Designing a minibinder against RluA

The target was the dual-specificity RNA pseudouridine synthase RluA, from Pseudomonadota.

Target sequence: MPDKDYHIVPFCSAPVRIIRPNKNFLFVAKPAGLLTIPGRHEENKDCLITRLQNHPKSQTATVVHRLDMATSGIMVVALSKMAHREISRQFEHRETQKHYIAVVDGLVEKDQGVIDKPMIADWPNRPKQKIDFDDGKKAITEWQVLERDTKNNRTRLKLTPITGRSHQLRLHCLELGHPILGCNLYSKNGSEHKAPRLLLHAESLTITDPKTGKPVTAKVACAF

Starting binder sequence: MKKFKVEPLELKGSEDDIDYVEISLVRKKDSKGKTRYRFSLDYYDKDGEWLGANSTEHWNKDDD

Modelled complex:
């Protein structure tokens, strides 16, 4: 998106699903095409958090992390101030475990690898990010091939972000030479047109339960 | 977007049967072509069977 905050997002008719309720937090499934938090424009106020706040059992919902609008999948949302503080700390200190499914353009030759390339905002081309070894912030993505589709010339990857930079998985897949299909910001050779949506999905999330201190995992199956 | 009062919940069974809830923004045109919105809540059991729904009142986007 090259313009500032005035882009009007399309209406999202897909539901938000509450997967595992808890007194202090919720796991939820965010559909692709829905903002996590309200946009600045009056037309961009429908979002995950607002929908949750209109359910009696999640009226206190607050955001502790975000997915890109075009990304689908599992998220955790806090329901208490204690949970907000503790879960936010876990994301900041990289204490969560996250796994994503992506479908990328082309056949990835190696079975697994690591992309360790620092990133920074590309200010002339906002909201895009770019690789920058001088001023970029640490960005690391582990990846593993799940399936090669030779007929359609595409590869299904499991992505494990070690860091959580804006657009990290999308830019890192481009840097691998295999952009995520349906990605309009990071594409080559028409890859943005080879799927009707961004083929990136947050499949699993593990946090430490702020009250019990024990790990808790939730998953949302990938639909593509 | 403001928070809206949700209507009382009526289910085909017990609230103990609810496994998950889906929250949607519903957009429809009325008989005069004016766009109306509401939040719809749909309740499902562990097998994915619909148990019932409730919703907010309708509103018009930015309509004074």
């Amino acid at each position: 998106m090259p313009d500032k905050d005035y882009h009007i997002v399309p209406f999202c008719s897909a539901p938000v699903r509450i997967i595992r309720p808890n007194k202090n937090f919720l796991f939820v499934a965010k559909p692709a095409g829905l903002l996590t938090i309200p946009g600045r424009h009056e037309e961009n106020k429908d979002c995950l958090i607002t929908r949750l706040q209109n359910h009696p059992k999640s009226q206190t919902a607050t955001v502790v992390h975000r997915l890109d609008m075009a990304t689908s999948g599992i998220m955790v949302v806090a329901l208490s101030k204690m949970a907000h503080r503790e879960i936010s700390r876990q994301f900041e200190h990289r204490e969560t475990q996250k796994h994503y499914i992506a479908v990328v353009d082309g056949l990835v030759e190696k079975d697994q690898g690591v992309i360790d390339k620092p990133m920074i905002a590309d200010w002339p081309n906002r909201p895009k990010q770019k690789i920058d070894f001088d001023d970029g912030k640490k960005a690391i993505t582990e990846w593993q091939v799940l399936e090669r589709d030779t007929k359609n010339n595409r590869t299904r990857l499991k992505l494990t972000p070690i860091t959580g930079r804006s657009h990290q998985l999308r830019l890192h897949c481009l840097e691998l030479g295999h952009p995520i299909l349906g990605c309009n910001l990071y594409s080559k050779n028409g890859s943005e047109h080879k799927a009707p949506r961004l083929l990136l999905h947050a499949e699993s999330l593990t946090i430490t339960d702020p009250k019990t201190g024990k790990p808790v995992t939730a998953k949302v199956a990938c639909a593509f | 977007m403001k928070k809206f009062k949700v209507e009382p919940l009526e289910l085909k069974g017990s609230e103990d049967d609810i496994d998950y809830v889906e929250i949607s923004l519903v957009r429809k045109k009325d008989s005069k072509g004016k766009t109306r919105y509401r939040f719809s809540l749909d309740y499902y059991d562990k097998d994915g069977e619909w148990l019932g729904a409730n919703s907010t009142e309708h509103w018009n986007k930015d309509d004074d």

Every structure here was predicted and every binding outcome inferred from those predictions, with nothing measured.

The first design carried Val6His+Leu25Asp and was expected to be a weaker binder than the start. In a binder loop, Val6 had rested on the target's Pro56, whereas histidine found no steady partner. On the binder's first strand, Asp25 still lay against the target's Phe11 and Asp46, but now brought like charges together. Either change could have been costly, and the start remained the current lead.

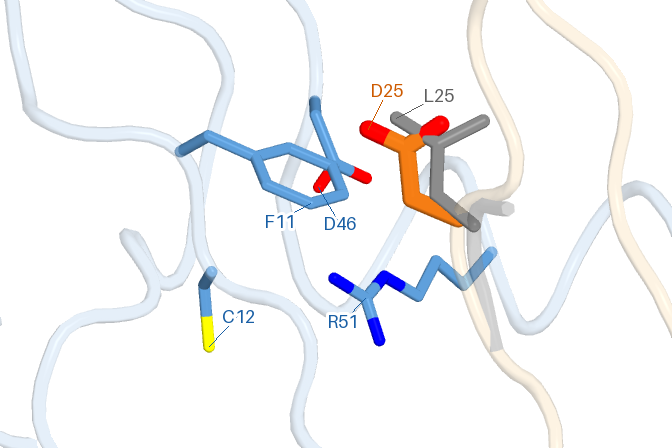
Leu25Asp is shown near the target's Phe11 and Asp46, with the old side chain gray, the new one orange and target residues blue. Each close-up shows one of several predicted models, with close polar atoms joined by dashes; the text counts only contacts that most of the models share.

Met1Leu+Ser24Met was predicted to impair binding severely. The binder's Met1 had touched the target's Lys45, Asp46 and Thr50, and its Ser24 had sat against the target's Pro15. The variant could not be placed reliably, so although methionine may have been too bulky at position 24, the cause stayed unclear.

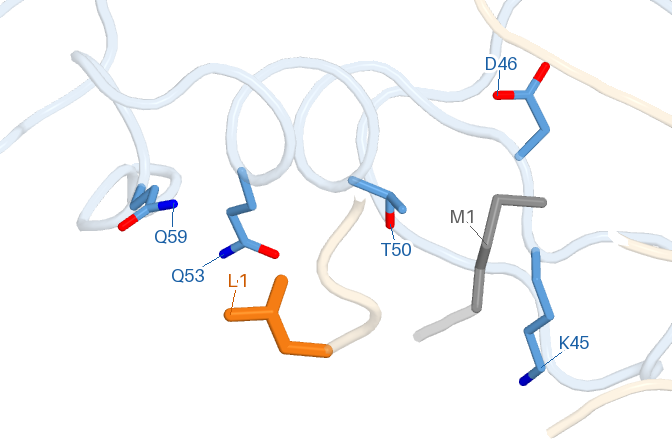
Met1Leu is overlaid on the earlier design's pose, near the target's Lys45, Asp46 and Thr50.

Next came Tyr20Met+Val21Phe, on the first strand, which the calculation strongly disfavored. Met20 kept tyrosine's contact with the target's Arg17 and added its Ile19. Phe21 preserved the backbone hydrogen bond to the target's Ile18 and spread over that residue and nearby Pro21, His55 and Lys57. These richer contacts did not explain the result.

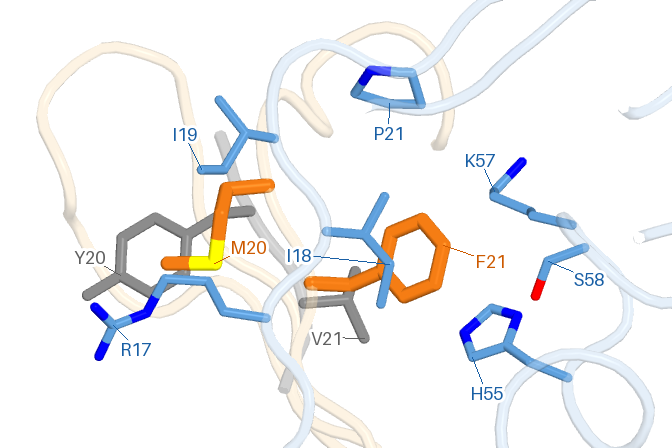
Tyr20Met+Val21Phe appears with the target's Arg17, Ile18, Pro21, His55 and Lys57.

Lys3Asn was predicted to be harmless, though no improvement. The binder's loop lysine had only grazed the target's Gln53, Asn54 and Gln59, and asparagine settled against Gln53. That contact apparently mattered little, and the change was not kept.

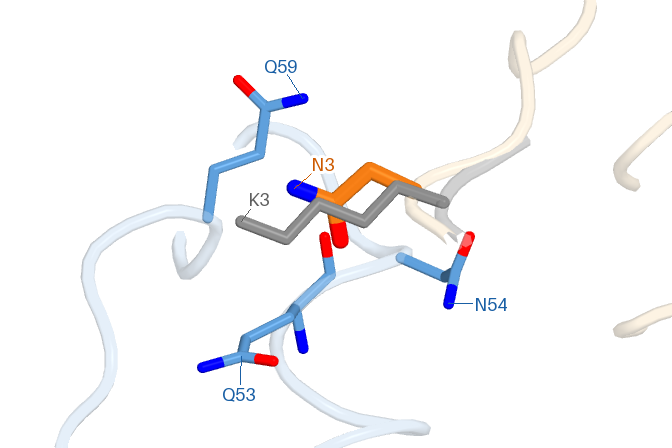
Lys3Asn is drawn beside the target's Gln53, Asn54 and Gln59.

Leu25Tyr+Arg27Val was expected to hurt badly. Both original side chains had leaned on the target's Phe11, with Leu25 also reaching its Asp46. With one enlarged and the other shortened, no dependable binding arrangement emerged, perhaps because the strand no longer fitted around that ring.

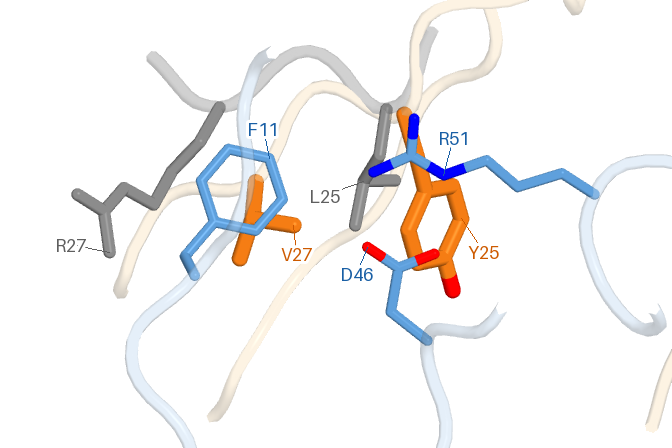
Leu25Tyr+Arg27Val is shown with the target's Phe11, Asp46 and Arg51.

With Lys3Asn+Val21Ile, predicted binding stayed about the same. Asn3 merely brushed the target, as lysine had. Ile21 kept the backbone bond to the target's Ile18 and reached its His55, which also gained a hydrogen bond from the binder's Tyr43. These additions brought no clear benefit, and the start was still the current lead.

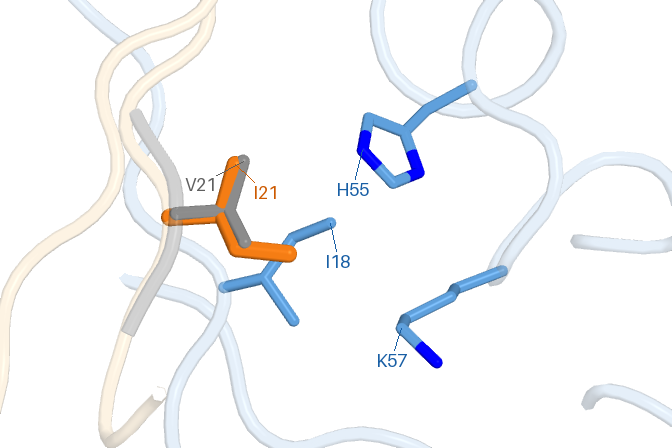
Val21Ile appears alongside the target's Ile18, His55 and Lys57.

Glu22Arg+Tyr43Leu was predicted to be very harmful. The binder's Glu22 had lain against the target's Pro15 and formed a salt bridge with its Arg17, while Tyr43, on the second strand, had skimmed the target's His55. The variant had no trustworthy placement. Putting a positive charge opposite Arg17 was a plausible cause, though the two changes were not separated.

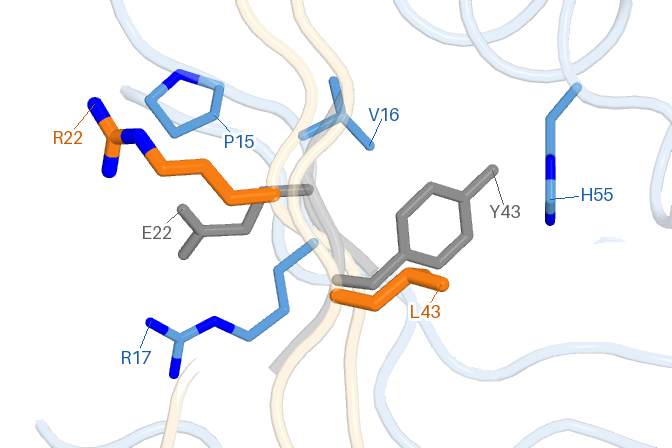
Glu22Arg+Tyr43Leu is laid onto the earlier design's pose, with the target's Pro15, Arg17 and His55.

The design with Ile23Gln+Leu25Arg was expected to be a much weaker binder. Ile23 had paired its backbone with the target's Val16 and tucked its side chain among the target's Arg51, Leu52 and His55, while Leu25 had covered the target's Phe11. The model could not settle on a complex, probably because polar side chains had replaced hydrophobic packing at both spots.

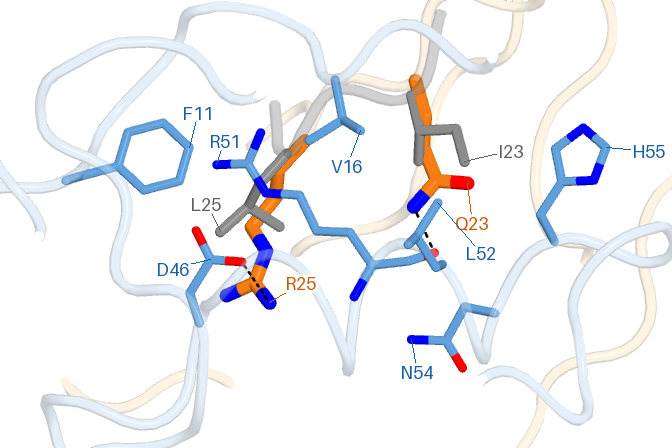
Ile23Gln+Leu25Arg is drawn among the target's Phe11, Val16, Asp46, Arg51, Leu52 and His55.

Leu25Met was expected neither to help nor to hurt. Methionine, flexible and hydrophobic, met the target's Phe11 and Asp46 just as leucine had. The salt bridge from the binder's Lys61 to the target's Glu43 disappeared, suggesting that it was dispensable. The current lead kept its leucine.

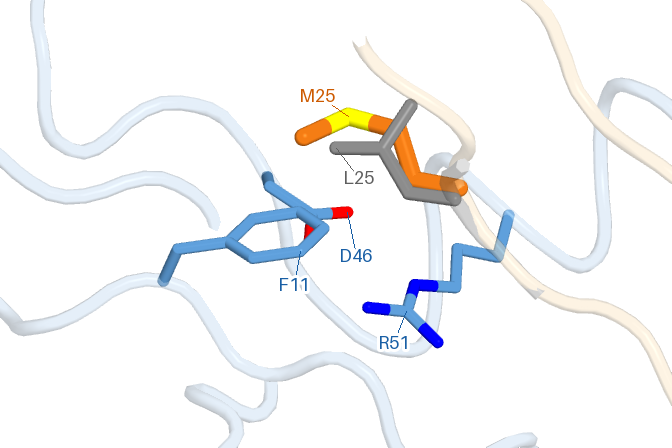
Leu25Met is shown beside the target's Phe11, Asp46 and Arg51.

The calculation disfavored Tyr43Phe. Without its hydroxyl, the binder's ring rested on the target's His55, which it had scarcely reached before, and the binder's Met1 lost touch with the target's Lys45. The hydroxyl seemed useful, although the contacts did not reveal why.

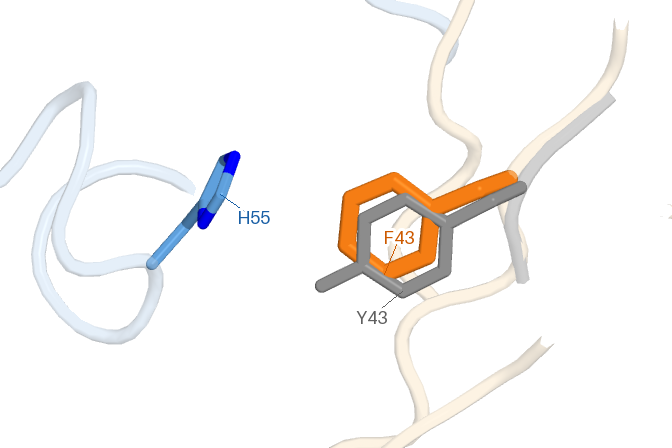
Tyr43Phe appears next to the target's His55.

Leu25Phe alone was predicted to impair binding greatly. Where leucine had fitted against the target's Phe11 and Asp46, phenylalanine left the binder without a credible docking position. Since methionine had been tolerated, the likely problem was the rigid, bulky ring, which may also have troubled the earlier Tyr25 design.

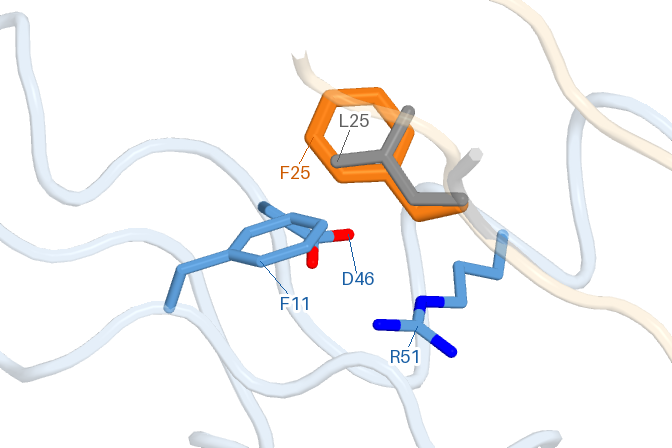
Leu25Phe is drawn with the target's Phe11, Asp46 and Arg51.

Val21Tyr+Arg38Tyr was predicted to improve binding, and it became the current lead. Tyr21 retained valine's backbone bond and added packing against the target's Ile18, Pro21, His55 and Lys57, while the binder's Tyr43 now hydrogen-bonded to His55 and rested on it. Position 38, on the second strand, had no lasting target contact before or after. Tyr21 was the more visible candidate, but neither change was tested alone, and Phe21 had touched the same residues in a design that fared poorly.

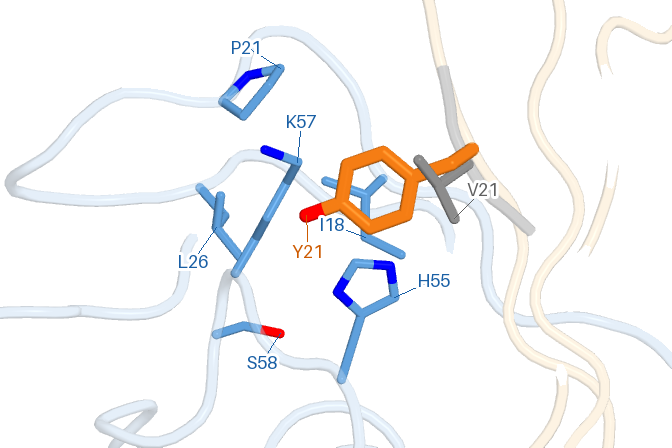
Val21Tyr is shown among the target's Ile18, Pro21, His55 and Lys57.

Added to that design, Leu41Phe was expected to help, and the current lead now carried all three changes. Leucine and phenylalanine both pressed on the target's His55 from the binder's second strand, so the gain may have come from a broader, flatter surface against the histidine ring. The binder's Ser24 lost its contact with the target's Pro15 along the way.

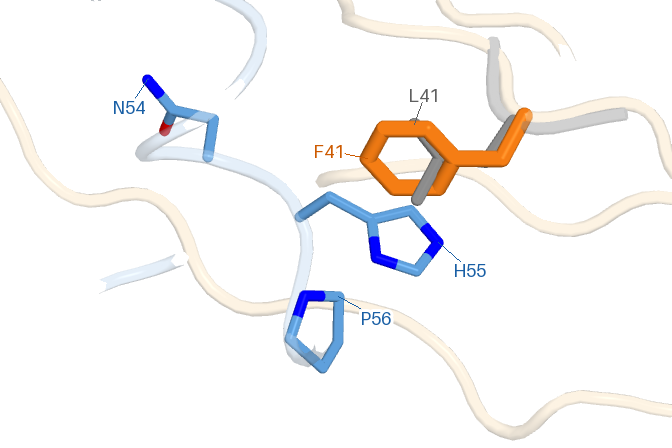
Leu41Phe appears with the target's Asn54, His55 and Pro56.

Glu22Tyr+Ile23Trp was heavily disfavored by the calculation relative to the current lead. Tyr22 still touched the target's Arg17 but could not form the salt bridge. Trp23 kept isoleucine's packing partners but lost a backbone hydrogen bond to the target's Arg51. Nearby, the binder's Leu25, Arg27 and Phe39 came away from the target's Asp46, Phe11 and Arg51, respectively. Lost charge pairing, crowding by tryptophan, or both could have been responsible.

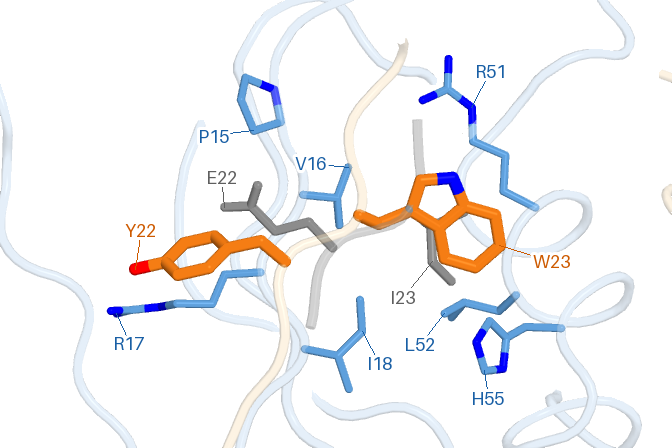
Glu22Tyr+Ile23Trp is drawn with the target's Val16, Arg17, Ile18, Arg51, Leu52 and His55.

Lys2Gly+Phe39Asp was expected to give a far weaker binder. Gly2 lost the backbone hydrogen bond that lysine had made with the target's Asn54. On the second strand, Phe39 had lain across Arg51 and Asn54 of the target's helix, whereas aspartate hydrogen-bonded to Asn54 and left Arg51. The new bond may have been poor compensation for the ring, though glycine could also have loosened the binder's loop.

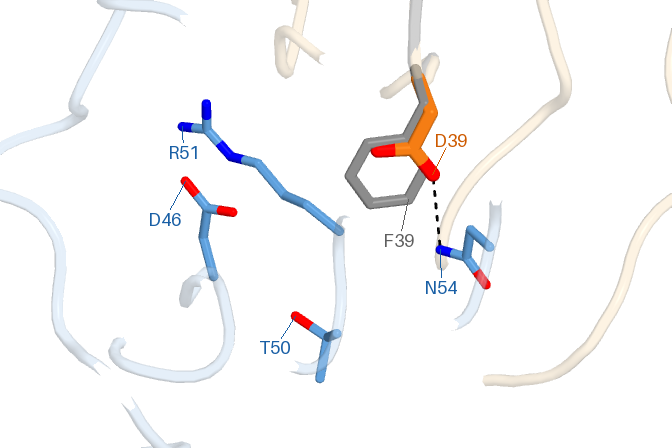
Phe39Asp is shown near the target's Thr50, Arg51 and Asn54.

Phe4Ile+Glu22Ile was predicted to be highly harmful. Phe4 had made a backbone hydrogen bond with the target's Asn54, and Glu22 had engaged the target's Pro15 and Arg17. Neither isoleucine held a steady contact, and the binder sat differently on the target. Once again a design lacking Glu22 fared badly, and once again a second change clouded the cause.

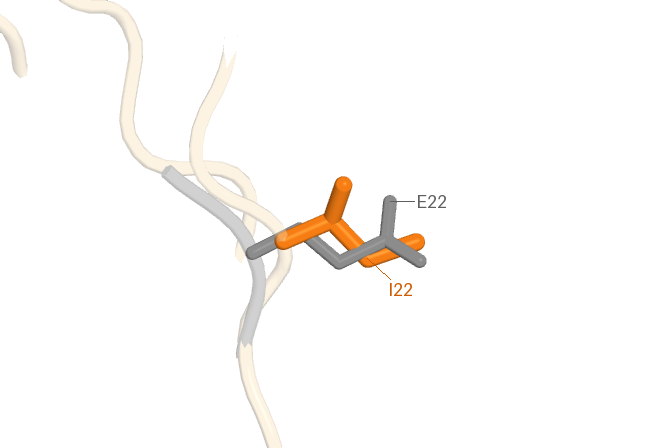
Glu22Ile appears with the old binder laid onto the new pose, where no target residue is close enough to draw.

Met1Gln+Tyr21Ile came out roughly neutral in the calculation and was not kept. Gln1 gave up methionine's contacts with the target's Thr50 and Gln53. Ile21 stopped packing against the target's Ile18 but preserved the backbone bond to it and still touched the target's His55. Neither original side chain therefore seemed essential, another reason for caution in crediting Tyr21 with the earlier gain.

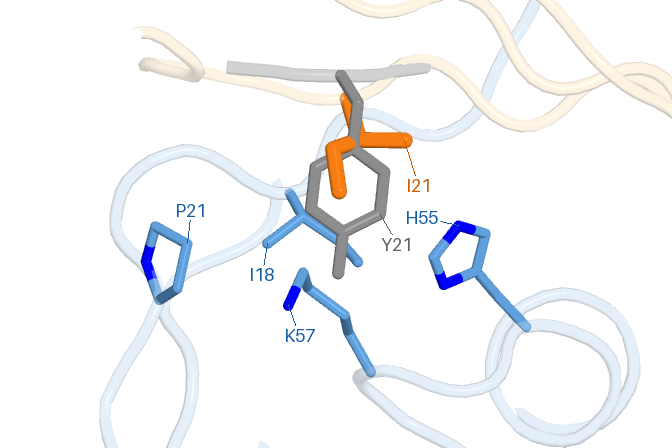
Tyr21Ile is drawn beside the target's Ile18, Pro21, His55 and Lys57.

Phe41His was predicted to impair binding. Histidine still lay on the target's His55, and the binder's Phe4 and Trp59 even gained contacts elsewhere. With phenylalanine ahead of both leucine and histidine, this position appeared to prefer a large, nonpolar ring.

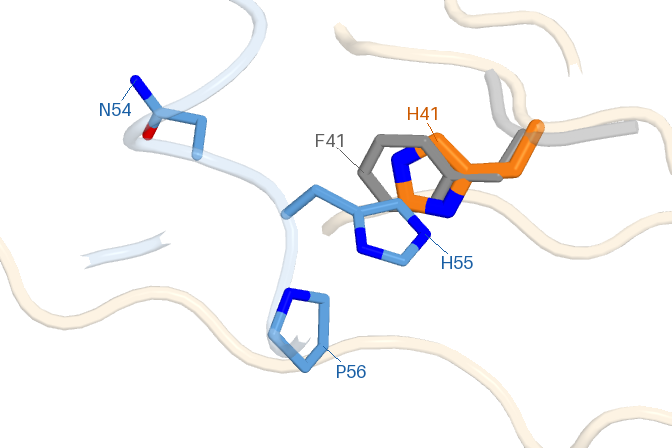
Phe41His is shown with the target's Asn54, His55 and Pro56.

The best design overall carried Val21Tyr+Arg38Tyr+Leu41Phe. It was expected to be a much stronger binder than the start, and its interface was predicted with confidence.

Final binder sequence: MKKFKVEPLELKGSEDDIDYYEISLVRKKDSKGKTRYYFSFDYYDKDGEWLGANSTEHWNKDDD

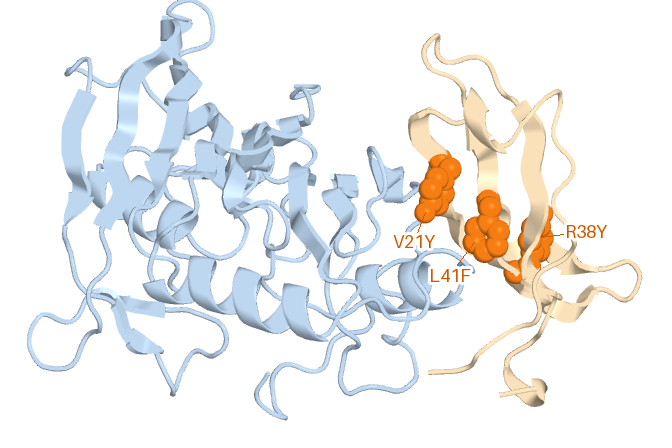
The whole final complex is shown with the target pale blue, the binder pale orange and the side chains that differ from the start as orange spheres.

So what did this target want from a binder? The predictions favored a strand whose backbone paired, at positions 21 and 23, with the target's Ile18 and Val16. Along it, they favored glutamate at 22 opposite the target's Arg17 and isoleucine at 23 against the target's helix, although both were only ever changed in pairs. Beside the target's Phe11, they preferred leucine or methionine at 25, with the binder's Arg27 alongside. Around the target's His55, they favored phenylalanine at 41, tyrosine at 43, and tyrosine or isoleucine at 21, while the binder's Phe39 covered the target's Arg51 and Asn54.

The binder's opening loop made backbone bonds to that same Asn54 from positions 2 and 4, and tolerated glutamine at 1 and asparagine at 3. The clearest things to avoid, judging by single changes, were phenylalanine at 25, histidine at 41 and loss of the hydroxyl at 43. With less certainty, the predictions also argued against removing the acid at 22, placing polar or oversized residues at 23, and putting a charge at 25 or an acid at 39. Extra contacts alone were no guarantee of better predicted binding.